User: The target is a transcriptional regulator from a Chloroflexota bacterium, and the binder is an antibody Fv.
Target sequence: MTTGDNPMPTMTEMNSDTRQELIDRLKRIEGQARGIQKMIDDGRDCEQVMTQIAALKAATHALSGEMLEAWTIFCMSHPDRFASPEVAARKMVDLVVKNSR
Starting heavy and light chains: VH: EVQLQESGPSLVKPSQTLSLTCSVTGDSITDRSWSWIRKFPGNKLEYMGYISLDGDTYYHPSLKSRISITRDTSKNQYYLQLNSVTTEDTATYYCARTGLEYWGQGTSVTVSS VL: DIVLTQSPATLSVTPGDSVSLSCRASQSVNVNLHWYQQKSHESPRLLIKYTRILVSGIPSRFSGSGSGTDFTLSINSVETEDFGMYFCQQNQVQPNTFGGGTKLEIK

This is the structural model for those sequences.
């Protein structure tokens, strides 16, 4: 049983490969953010800084995509976690909608 | 489609270093994590470790003192080094994308005098 | 390390028989248990991921079930191409570990 009645997984229920890949993508994002800080301190061109901010947004979006994929796979492998297939589908759609904001 | 192919020597002398190359096509090695696995005589499989998309590594604790996994992103290759080998390191070595759905064909390595 | 114990070590059957292969984990791996087939002189081939998800291109006669510590690979109506070694693998925690294998052979 996960946290209360929430059918969605905790990170401990995800496999070690998935957890490590998510952490590694966050490490890349952290390095990108630190690089942008240095560009600002160095007085780099604003357009160059904006290009790097766009890359950071893309990396964060890719991370969210990997997370959604992992959650979808988990849901497919645990149909008994949900009251019905319709409830499982609604939960997954809600997560996709939330991620696309 | 991602494809992996191992290459390297088929015979290594005890106490020397085993060095293997995995050539990857159909995927960039900086987009995923990449693993090494070996199969001993008698069909025992052992997960050796991986290199992550950022170049960080994980190694099986029993190998940690003598294993190294590295990569060359310009060649789209990653590598296994296993130092101080013994006859107990005789195995078929596989490279695979982490998650272990895509495997190379395997390369047989014998450690013998 | 999580030990995966496969049984039986060898299973002798006639084509057309239905079989079940067992994999038992020394501690819970949730659903992070995967099944591989390996034929002579080939690399392992993933059949079932996450306990029960059939990999694209794998015949529907293969299925998986279980959770936690007890897992089963089932083959409904074994075909001649199915003979070979079968391994389970867990990636719940590192190190990833494999079972000792079940050899499926013709009777």
């Amino acid at each position: 049983m996960t946290t209360g009645d929430n059918p969605m997984p905790t990170m401990t229920e995800m496999n070690s490969d998935t957890r490590q890949e998510l952490i590694d993508r966050l490490k890349r994002i952290e390095g990108q953010a630190r690089g942008i800080q240095k560009m600002i301190d160095d007085g780099r061109d604003c357009e160059q800084v904006m290009t790097q901010i766009a890359a950071l947004k893309a990396a964060t979006h890719a991370l969210s995509g990997e997370m959604l994929e992992a959650w979808t796979i988990f849901c497919m492998s645990h149909p008994d976690r949900f009251a019905s297939p319709e409830v499982a589908a609604r939960k997954m759609v809600d997560l996709v909608v939330k991620n696309s904001r | 489609e991602v494809q992996l192919q191992e290459s390297g020597p088929s015979l290594v002398k005890p106490s020397q270093t085993l060095s293997l190359t995995c050539s990857v096509t159909g995927d960039s090695i900086t987009d995923r994590s990449w693993s090494w696995i070996r199969k001993f005589p008698g069909n025992k499989l052992e997960y050796m470790g991986y290199i992550s998309l950022d170049g960080d590594t994980y190694y099986h604790p029993s190998l940690k003192s003598r294993i190294s996994i590295t990569r060359d992103t310009s060649k789209n290759q990653y590598y296994l080094q296993l130092n101080s080998v013994t006859t107990e390191d005789t195995a078929t070595y596989y490279c695979a994308r982490t998650g272990l759905e895509y495997w190379g064909q395997g390369t047989s390595v014998t450690v013998s005098s | 390390d999580i030990v995966l114990t496969q049984s039986p070590a060898t299973l002798s059957v006639t084509p057309g028989d239905s079989v079940s292969l067992s994999c038992r984990a020394s501690q819970s791996v949730n659903v992070n248990l995967h099944w591989y087939q390996q034929k002579s002189h080939e690399s392992p081939r993933l059949l079932i991921k996450y306990t029960r998800i059939l990999v694209s291109g794998i015949p529907s006669r293969f299925s998986g079930s279980g959770s936690g510590t007890d897992f089963t690979l089932s083959i409904n109506s074994v075909e001649t191409e199915d003979f070979g070694m079968y391994f389970c693998q867990q990636n719940q925690v590192q190190p990833n570990t494999f079972g000792g294998g079940t050899k499926l052979e013709i009777k």
All the structures and binding effects discussed here are computed estimates that no experiment has tested. The first mutant is heavy L53I. What does that swap do?

Reply: It is expected to be a weaker binder, so the starting design stays the baseline. Counting sequentially along each chain, Leu53 sits in the second heavy CDR loop. Leu and Ile are equally greasy and equal in size, differing only in where the side chain branches. The model settles on no reliable docking for either version, so there are no contacts to explain the drop.

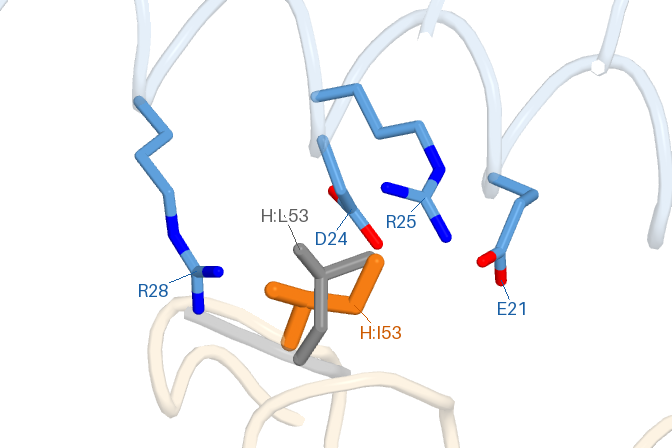
Heavy L53I beside target Glu21, Asp24, Arg25 and Arg28, with the old side chain gray, the new one orange and the target's residues blue. These views use one predicted model apiece and draw its polar contacts as dashes; the text follows the consensus of the predictions, so the two can differ.

User: Next is heavy S33Y, in the first heavy CDR loop. How does a large aromatic residue do there?

Reply: The swap is expected to reduce affinity, and the baseline is unchanged. Ser33 is small and polar, while Tyr brings a bulky ring with a hydroxyl at its tip. Bulk may be the difficulty, but that is only an inference, since neither version has a dependable modelled pose.

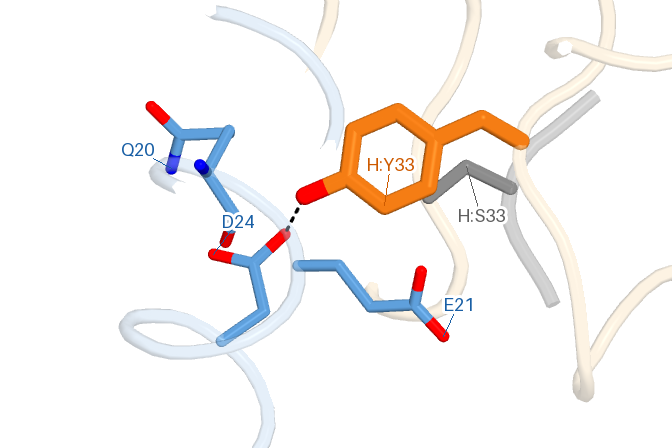
Heavy S33Y beside target Gln20, Glu21 and Asp24.

User: What about three swaps together: heavy S52T/D56I and light V93L?

Reply: This mutant is expected to be a weaker binder than the baseline, which stays in place. Heavy 52 and 56 are in the second heavy CDR loop, and light 93 is in the third light one. S52T adds a methyl group, D56I replaces a negative charge with a greasy chain, and V93L lengthens an aliphatic side chain. The docking is still unresolved, and the three effects can't be separated.

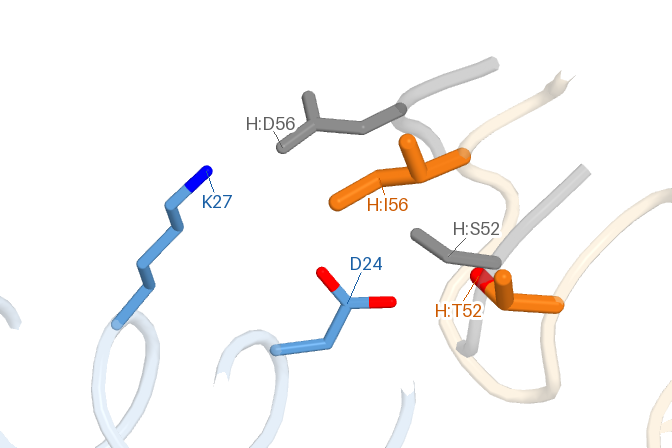
Heavy D56I and S52T beside target Asp24 and Lys27.

User: Now heavy R32Y/S33A with light Y50L/N96S. Where does that land?

Reply: Below the baseline again: this mutant is expected to reduce affinity and is not kept. Heavy 32 trades a positive charge for an aromatic ring, and heavy 33 loses its hydroxyl. Light 50, in the second light CDR loop, goes from aromatic to aliphatic, and light 96, in the third, becomes smaller. With no trustworthy contacts before or after, none of the four can be singled out.

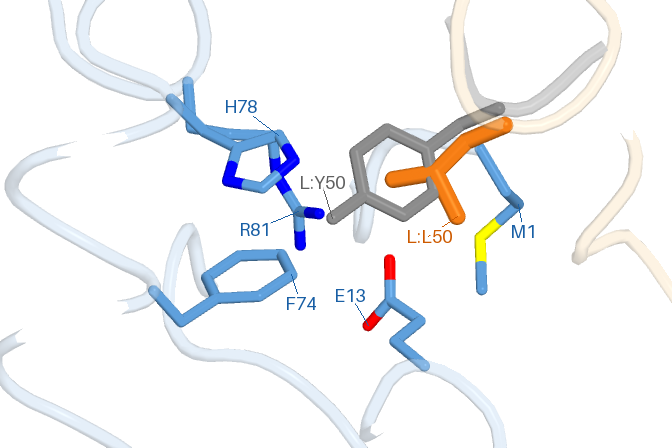
Light Y50L, with the old binder laid onto the new pose, near target Met1, Glu13, Phe74, His78 and Arg81.

User: The next mutant pairs heavy S33Y with light Q94R/N96Q. Does it do any better?

Reply: No, it is expected to be a weaker binder than the baseline, which carries on unchanged. Tyr33 also scored poorly by itself, so it may contribute here. The light-chain swaps add a positive charge at 94 and a longer amide at 96, both in the third light CDR loop, but the uncertain pose hides what either one does.

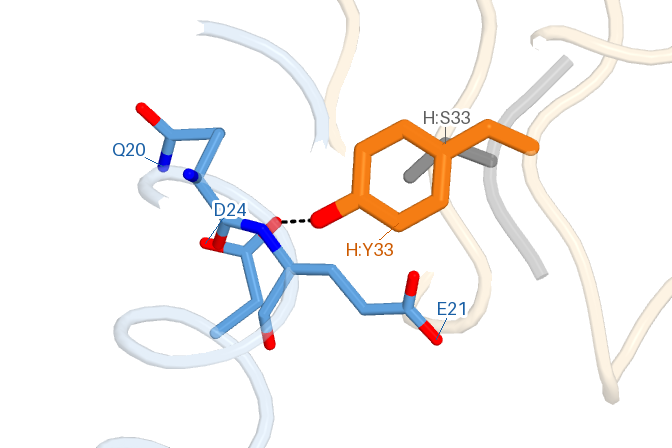
Heavy S33Y beside target Gln20, Glu21 and Asp24.

User: And heavy L53F/T98L with light L54R/Q94R?

Reply: It is expected to reduce affinity, so the baseline holds. Phe53 puts a flat ring where Leu was, and Leu98, in the third heavy CDR loop, replaces a small polar residue with a greasy one. The light chain gains two positive charges. The predicted contacts are too unsettled to say which swap matters.

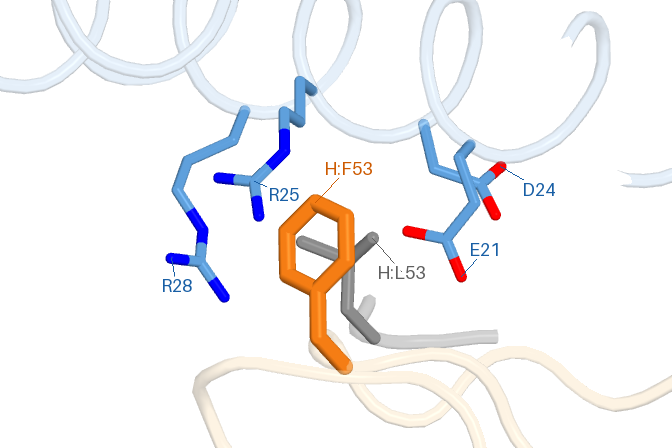
Heavy L53F beside target Glu21, Asp24, Arg25 and Arg28.

User: Light Y50A is a single swap that cuts a large aromatic side chain down to a methyl group. What happens?

Reply: It is expected to be a stronger binder, and it becomes the baseline. A usable pose now appears, in which the backbone of light Ala50 hydrogen-bonds to target Ser77. Tyr50 had no reliable placement to compare. A likely reason is that the small side chain lets this loop sit close to the target.

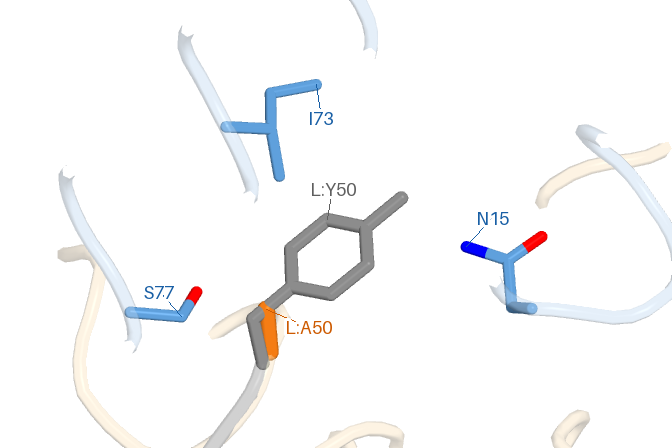
Light Y50A beside target Asn15, Ile73 and Ser77.

User: On that baseline, how do heavy D31H/R32Y/T98V and light N32Q perform together?

Reply: The mutant is expected to be a weaker binder, and the baseline stays. Before the swaps, the backbone of heavy Asp31 hydrogen-bonds to target Arg25, Arg32 forms salt bridges with Glu21 and Glu66, Thr98 rests on Asp17, and light Asn32 lies against Asn15. Afterwards none of these can be placed with confidence. Losing Arg32's positive charge opposite acidic residues plausibly hurts, though the swaps were made together.

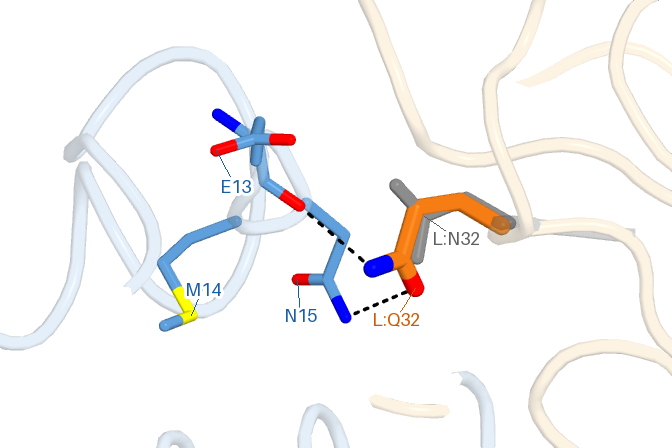
Light N32Q beside target Glu13, Met14 and Asn15.

User: Then heavy S33I/T98S with light N96Q. What do the predictions say?

Reply: This mutant is expected to enhance affinity, and all three swaps join the baseline. Ser33 had only slight contact with target Glu21 and Asp24. Ile33 lies against Asp17, Gln20 and Glu21, and its backbone hydrogen-bonds to Glu21. Ser98 keeps its place on Asp17 and adds a hydrogen bond to Glu21, while light Gln96 gains one to Asp17. Some contacts go, including heavy Arg32's salt bridge with Glu66 and light Asn91's hydrogen bond to Asp17. The gains probably outweigh them, but the credit is shared.

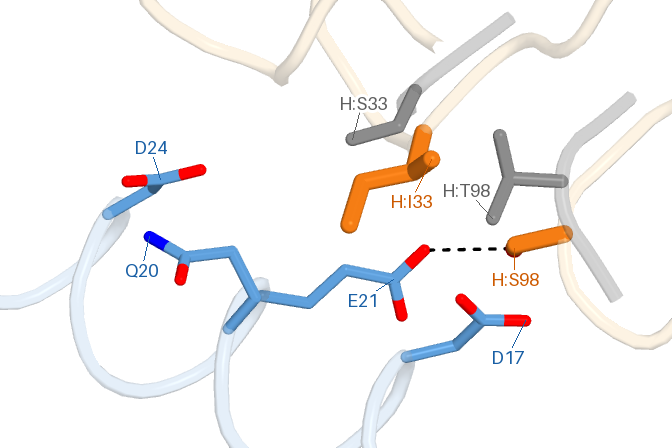
Heavy S33I and T98S beside target Asp17, Gln20, Glu21 and Asp24.

User: Does the new baseline tolerate heavy I33Y/L53F with light A50Y?

Reply: It doesn't appear to: the mutant is expected to be a far weaker binder and is dropped. In the baseline, heavy Ile33 covers Asp17, Gln20 and Glu21, heavy Leu53 lies on Glu21, Asp24 and Arg25, and the backbone of light Ala50 bonds to Ser77. With three aromatic rings in their place, the modelled docking is no longer reliable. Excess bulk is a reasonable inference, without blaming any one ring.

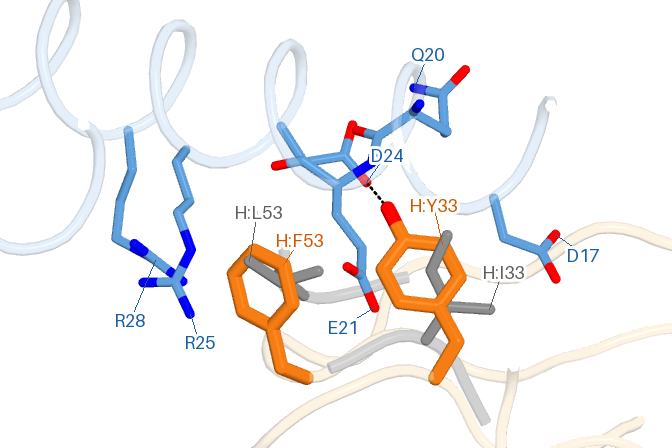
Heavy I33Y and L53F beside target Asp17, Gln20, Glu21, Asp24, Arg25 and Arg28.

User: Heavy D54I is next, a single swap in the second heavy CDR loop. What changes?

Reply: It is expected to be a stronger binder and becomes the baseline. Asp54 sits against target Asp24, so two negative charges face each other. Ile54 still touches Asp24 but also spreads over Lys27 and Arg28. Relief from that repulsion, along with the wider contact, probably explains the gain.

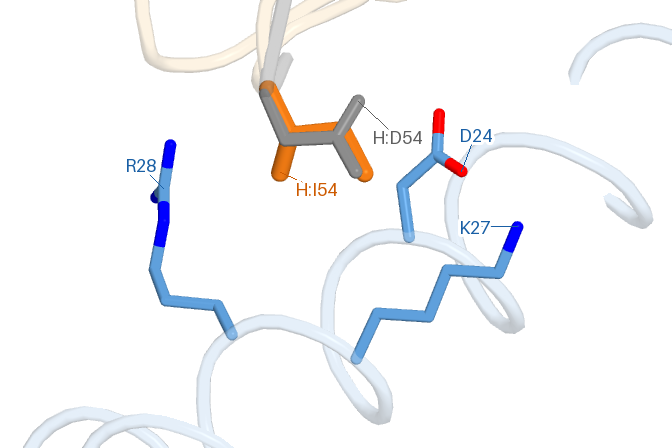
Heavy D54I beside target Asp24, Lys27 and Arg28.

User: Turning to the light chain, what about I53F/N91M/Q94D?

Reply: This mutant is expected to reduce affinity by a large margin, so it goes no further. In the baseline, light Ile53 nestles against target Ile73 and Met76. Light Asn91 lies on Asn15, and its backbone hydrogen-bonds to Ser16. Gln94 makes only slight contact with Ser16 and Asp17. None of this is reliably placed after the swaps. Asp94 would put a negative charge near Asp17, which may be unhelpful, but the trio can't be untangled.

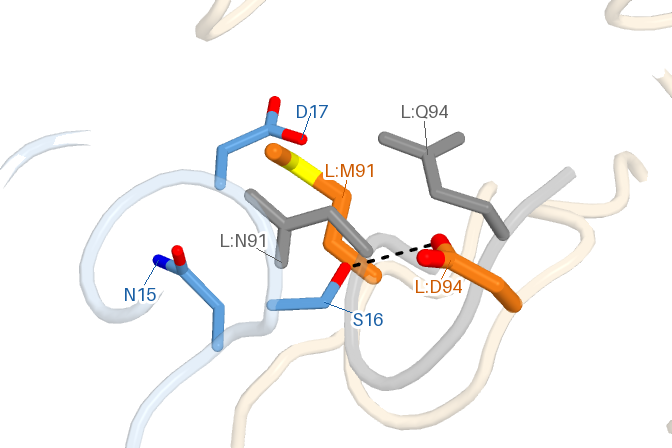
Light N91M and Q94D beside target Asn15, Ser16 and Asp17.

User: Light V93N replaces a greasy residue with a polar amide. Does that matter?

Reply: Hardly: affinity is expected to stay about the same, and the baseline is kept as it was. Val93 brushes target Ser16, while Asn93 brushes Arg19 instead. Light Asn30 also comes to rest on Glu13. With so little contact at 93 either way, a flat result is unsurprising.

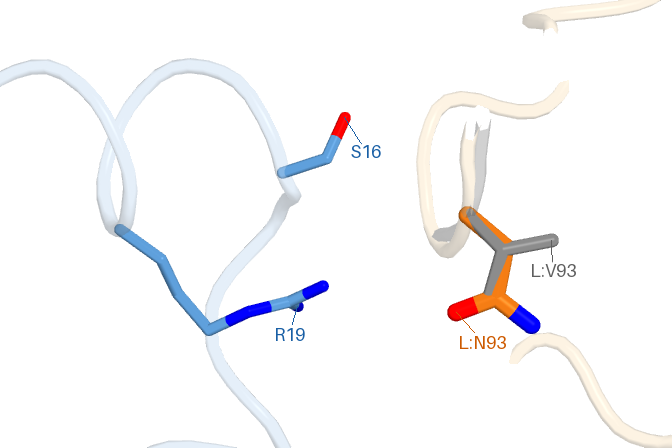
Light V93N beside target Ser16 and Arg19.

User: How about heavy I33T/S98T with light V93A?

Reply: It is expected to be a weaker binder, and the baseline stands. Ile33 loses its contacts with target Gln20 and Glu21, and Thr33 finds no lasting ones. At 98, Ser's hydrogen bond to Glu21 disappears, leaving Thr in slight contact with Asp17 and Glu21. Light 93 still only grazes Ser16. The shorter, more polar side chain at 33 probably covers the helix less well, though the 98 swap may share the blame.

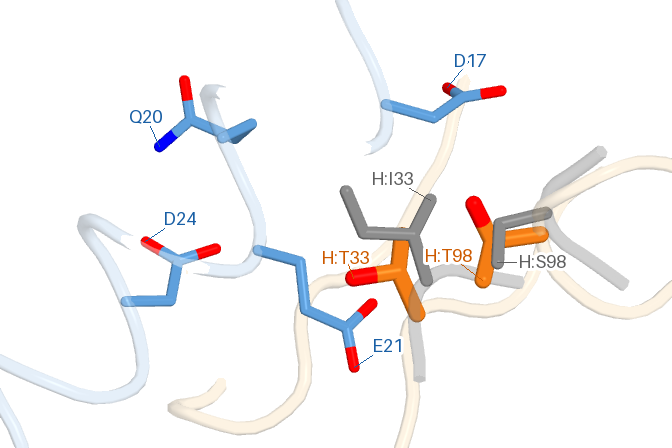
Heavy I33T and S98T beside target Asp17, Gln20, Glu21 and Asp24.

User: And heavy D56L with light N91R/V93T?

Reply: This combination is expected to reduce affinity, so it is set aside. Heavy Asp56 has a salt bridge with target Lys27, despite lying close to the like-charged Asp24. Leu56 can't form that bridge and touches both only lightly. Light Arg91 does gain a salt bridge with Asp17, but light Gln96 loses its hydrogen bond to the same residue. The new charge pair evidently doesn't make up for the other changes.

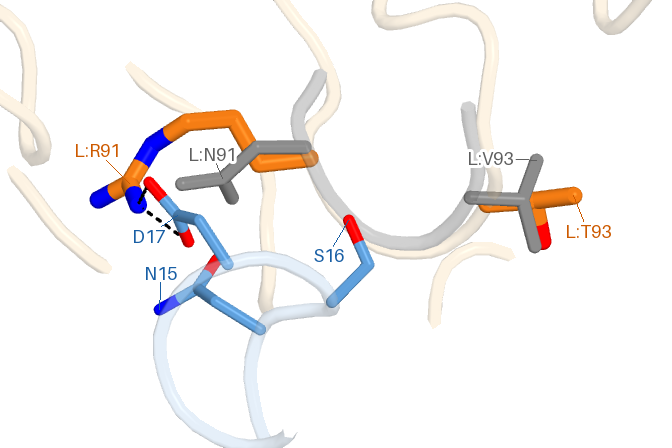
Light N91R and V93T beside target Asn15, Ser16 and Asp17.

User: Next come four swaps: heavy S52G/E101R and light V31A/V93N. What is the outcome?

Reply: The mutant is expected to be a stronger binder, and all four swaps enter the baseline. The contacts don't make the reason obvious. Heavy Gly52 gives up Ser52's hydrogen bond to target Asp24, light Ala31 touches Ser77 and His78 less than Val31 did, and heavy 101 has no lasting contact before or after. Elsewhere, heavy Tyr50 settles on Gln20, Ile33 regains Asp17, and the backbone of Leu53 bonds to Asp24, while Asp56 loses its salt bridge with Lys27. The benefit belongs to the set.

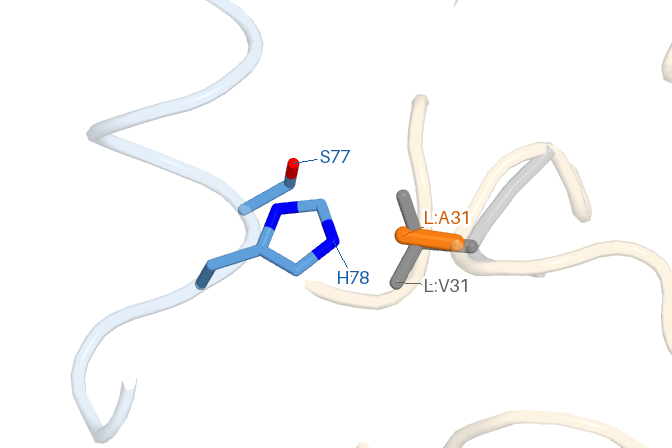
Light V31A beside target Ser77 and His78.

User: Does trimming one carbon with light I53V change anything?

Reply: Affinity is expected to be essentially unchanged, and the baseline keeps Ile53. Ile lies against target Ile73 and Met76, whereas Val lies against Met76 and Ser77. Both are compact and greasy, which likely explains why they are interchangeable here.

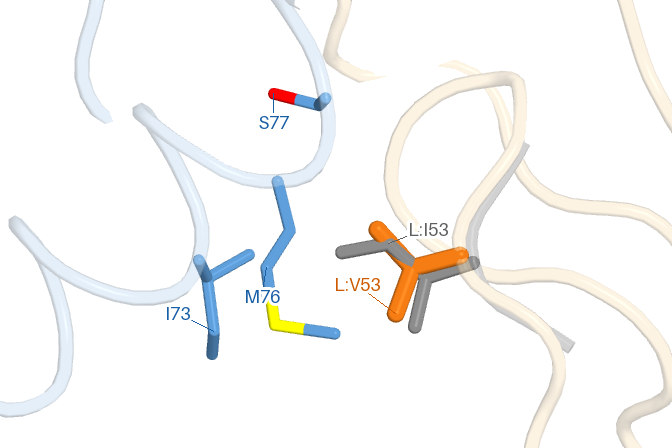
Light I53V beside target Ile73, Met76 and Ser77.

User: What about heavy R32N/I33Y with light A31V/R52K?

Reply: It is expected to be a far weaker binder, and the baseline remains. Heavy Ile33 has its broad contact with target Asp17, Gln20 and Glu21 to lose. Light Arg52 hydrogen-bonds to the backbone of Ser77 and rests on Ser77 and Pro79. Heavy Arg32 and light Ala31 contribute only slight contacts. No reliable pose survives. Tyr33 is a plausible culprit, having also scored poorly alone in the starting design, but the other swaps may add to the loss.

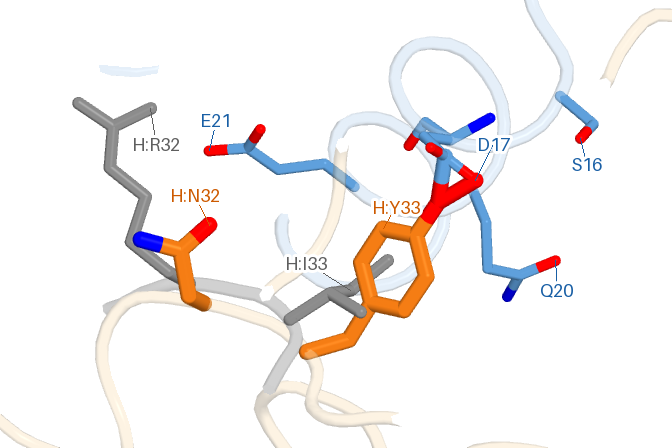
Heavy I33Y and R32N beside target Ser16, Asp17, Gln20 and Glu21.

User: So which design comes out on top?

Reply: The mutant that brought in heavy S52G/E101R and light V31A/V93N, on top of the swaps kept earlier. It is expected to be a far stronger binder than the starting design, and its modelled interface is held with moderate confidence.
Final heavy and light chains: VH: EVQLQESGPSLVKPSQTLSLTCSVTGDSITDRIWSWIRKFPGNKLEYMGYIGLIGDTYYHPSLKSRISITRDTSKNQYYLQLNSVTTEDTATYYCARSGLRYWGQGTSVTVSS VL: DIVLTQSPATLSVTPGDSVSLSCRASQSVNANLHWYQQKSHESPRLLIKATRILVSGIPSRFSGSGSGTDFTLSINSVETEDFGMYFCQQNQNQPQTFGGGTKLEIK

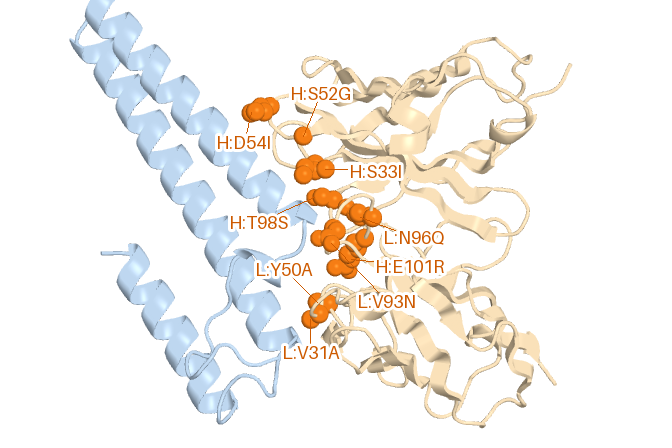
The whole final complex, with the target pale blue, the binder pale orange and the side chains that differ from the start shown as orange spheres.

User: What does this target want from a binder, then?

Reply: The predictions favor a heavy chain that lays compact, greasy side chains along the helix running from target Asp17 to Arg28. Ile33 covers Asp17, Gln20 and Glu21, Leu53 covers Glu21, Asp24 and Arg25, and Ile54 covers Lys27 and Arg28. Tyr at 33 lost every time, once on its own. Ile at 53 lost alone, and Phe there lost only in company. At 54, the predictions favor avoiding an acid that faces Asp24.

At heavy 98 a small polar Ser, bonded to Glu21, looks best, since Val, Leu and Thr all came with losses in combinations. Asp56 is worth keeping, as greasy replacements appeared only in weaker mutants.

On the light chain, a small residue at 50 is favored: Ala won alone, and restoring Tyr accompanied a large loss. Position 53 wants a compact aliphatic residue, Ile or Val, against Met76. Asn30, Asn32, Asn91 and Gln92 hold the stretch from Thr12 to Arg19 through polar contacts, Gln96 reaches Asp17, and Arg52 grips Ser77 and Pro79. Position 93 is more forgiving, at least between Val and Asn.

The roles of heavy 52 and 101 and light 31 remain unresolved, because their swaps were never tested alone.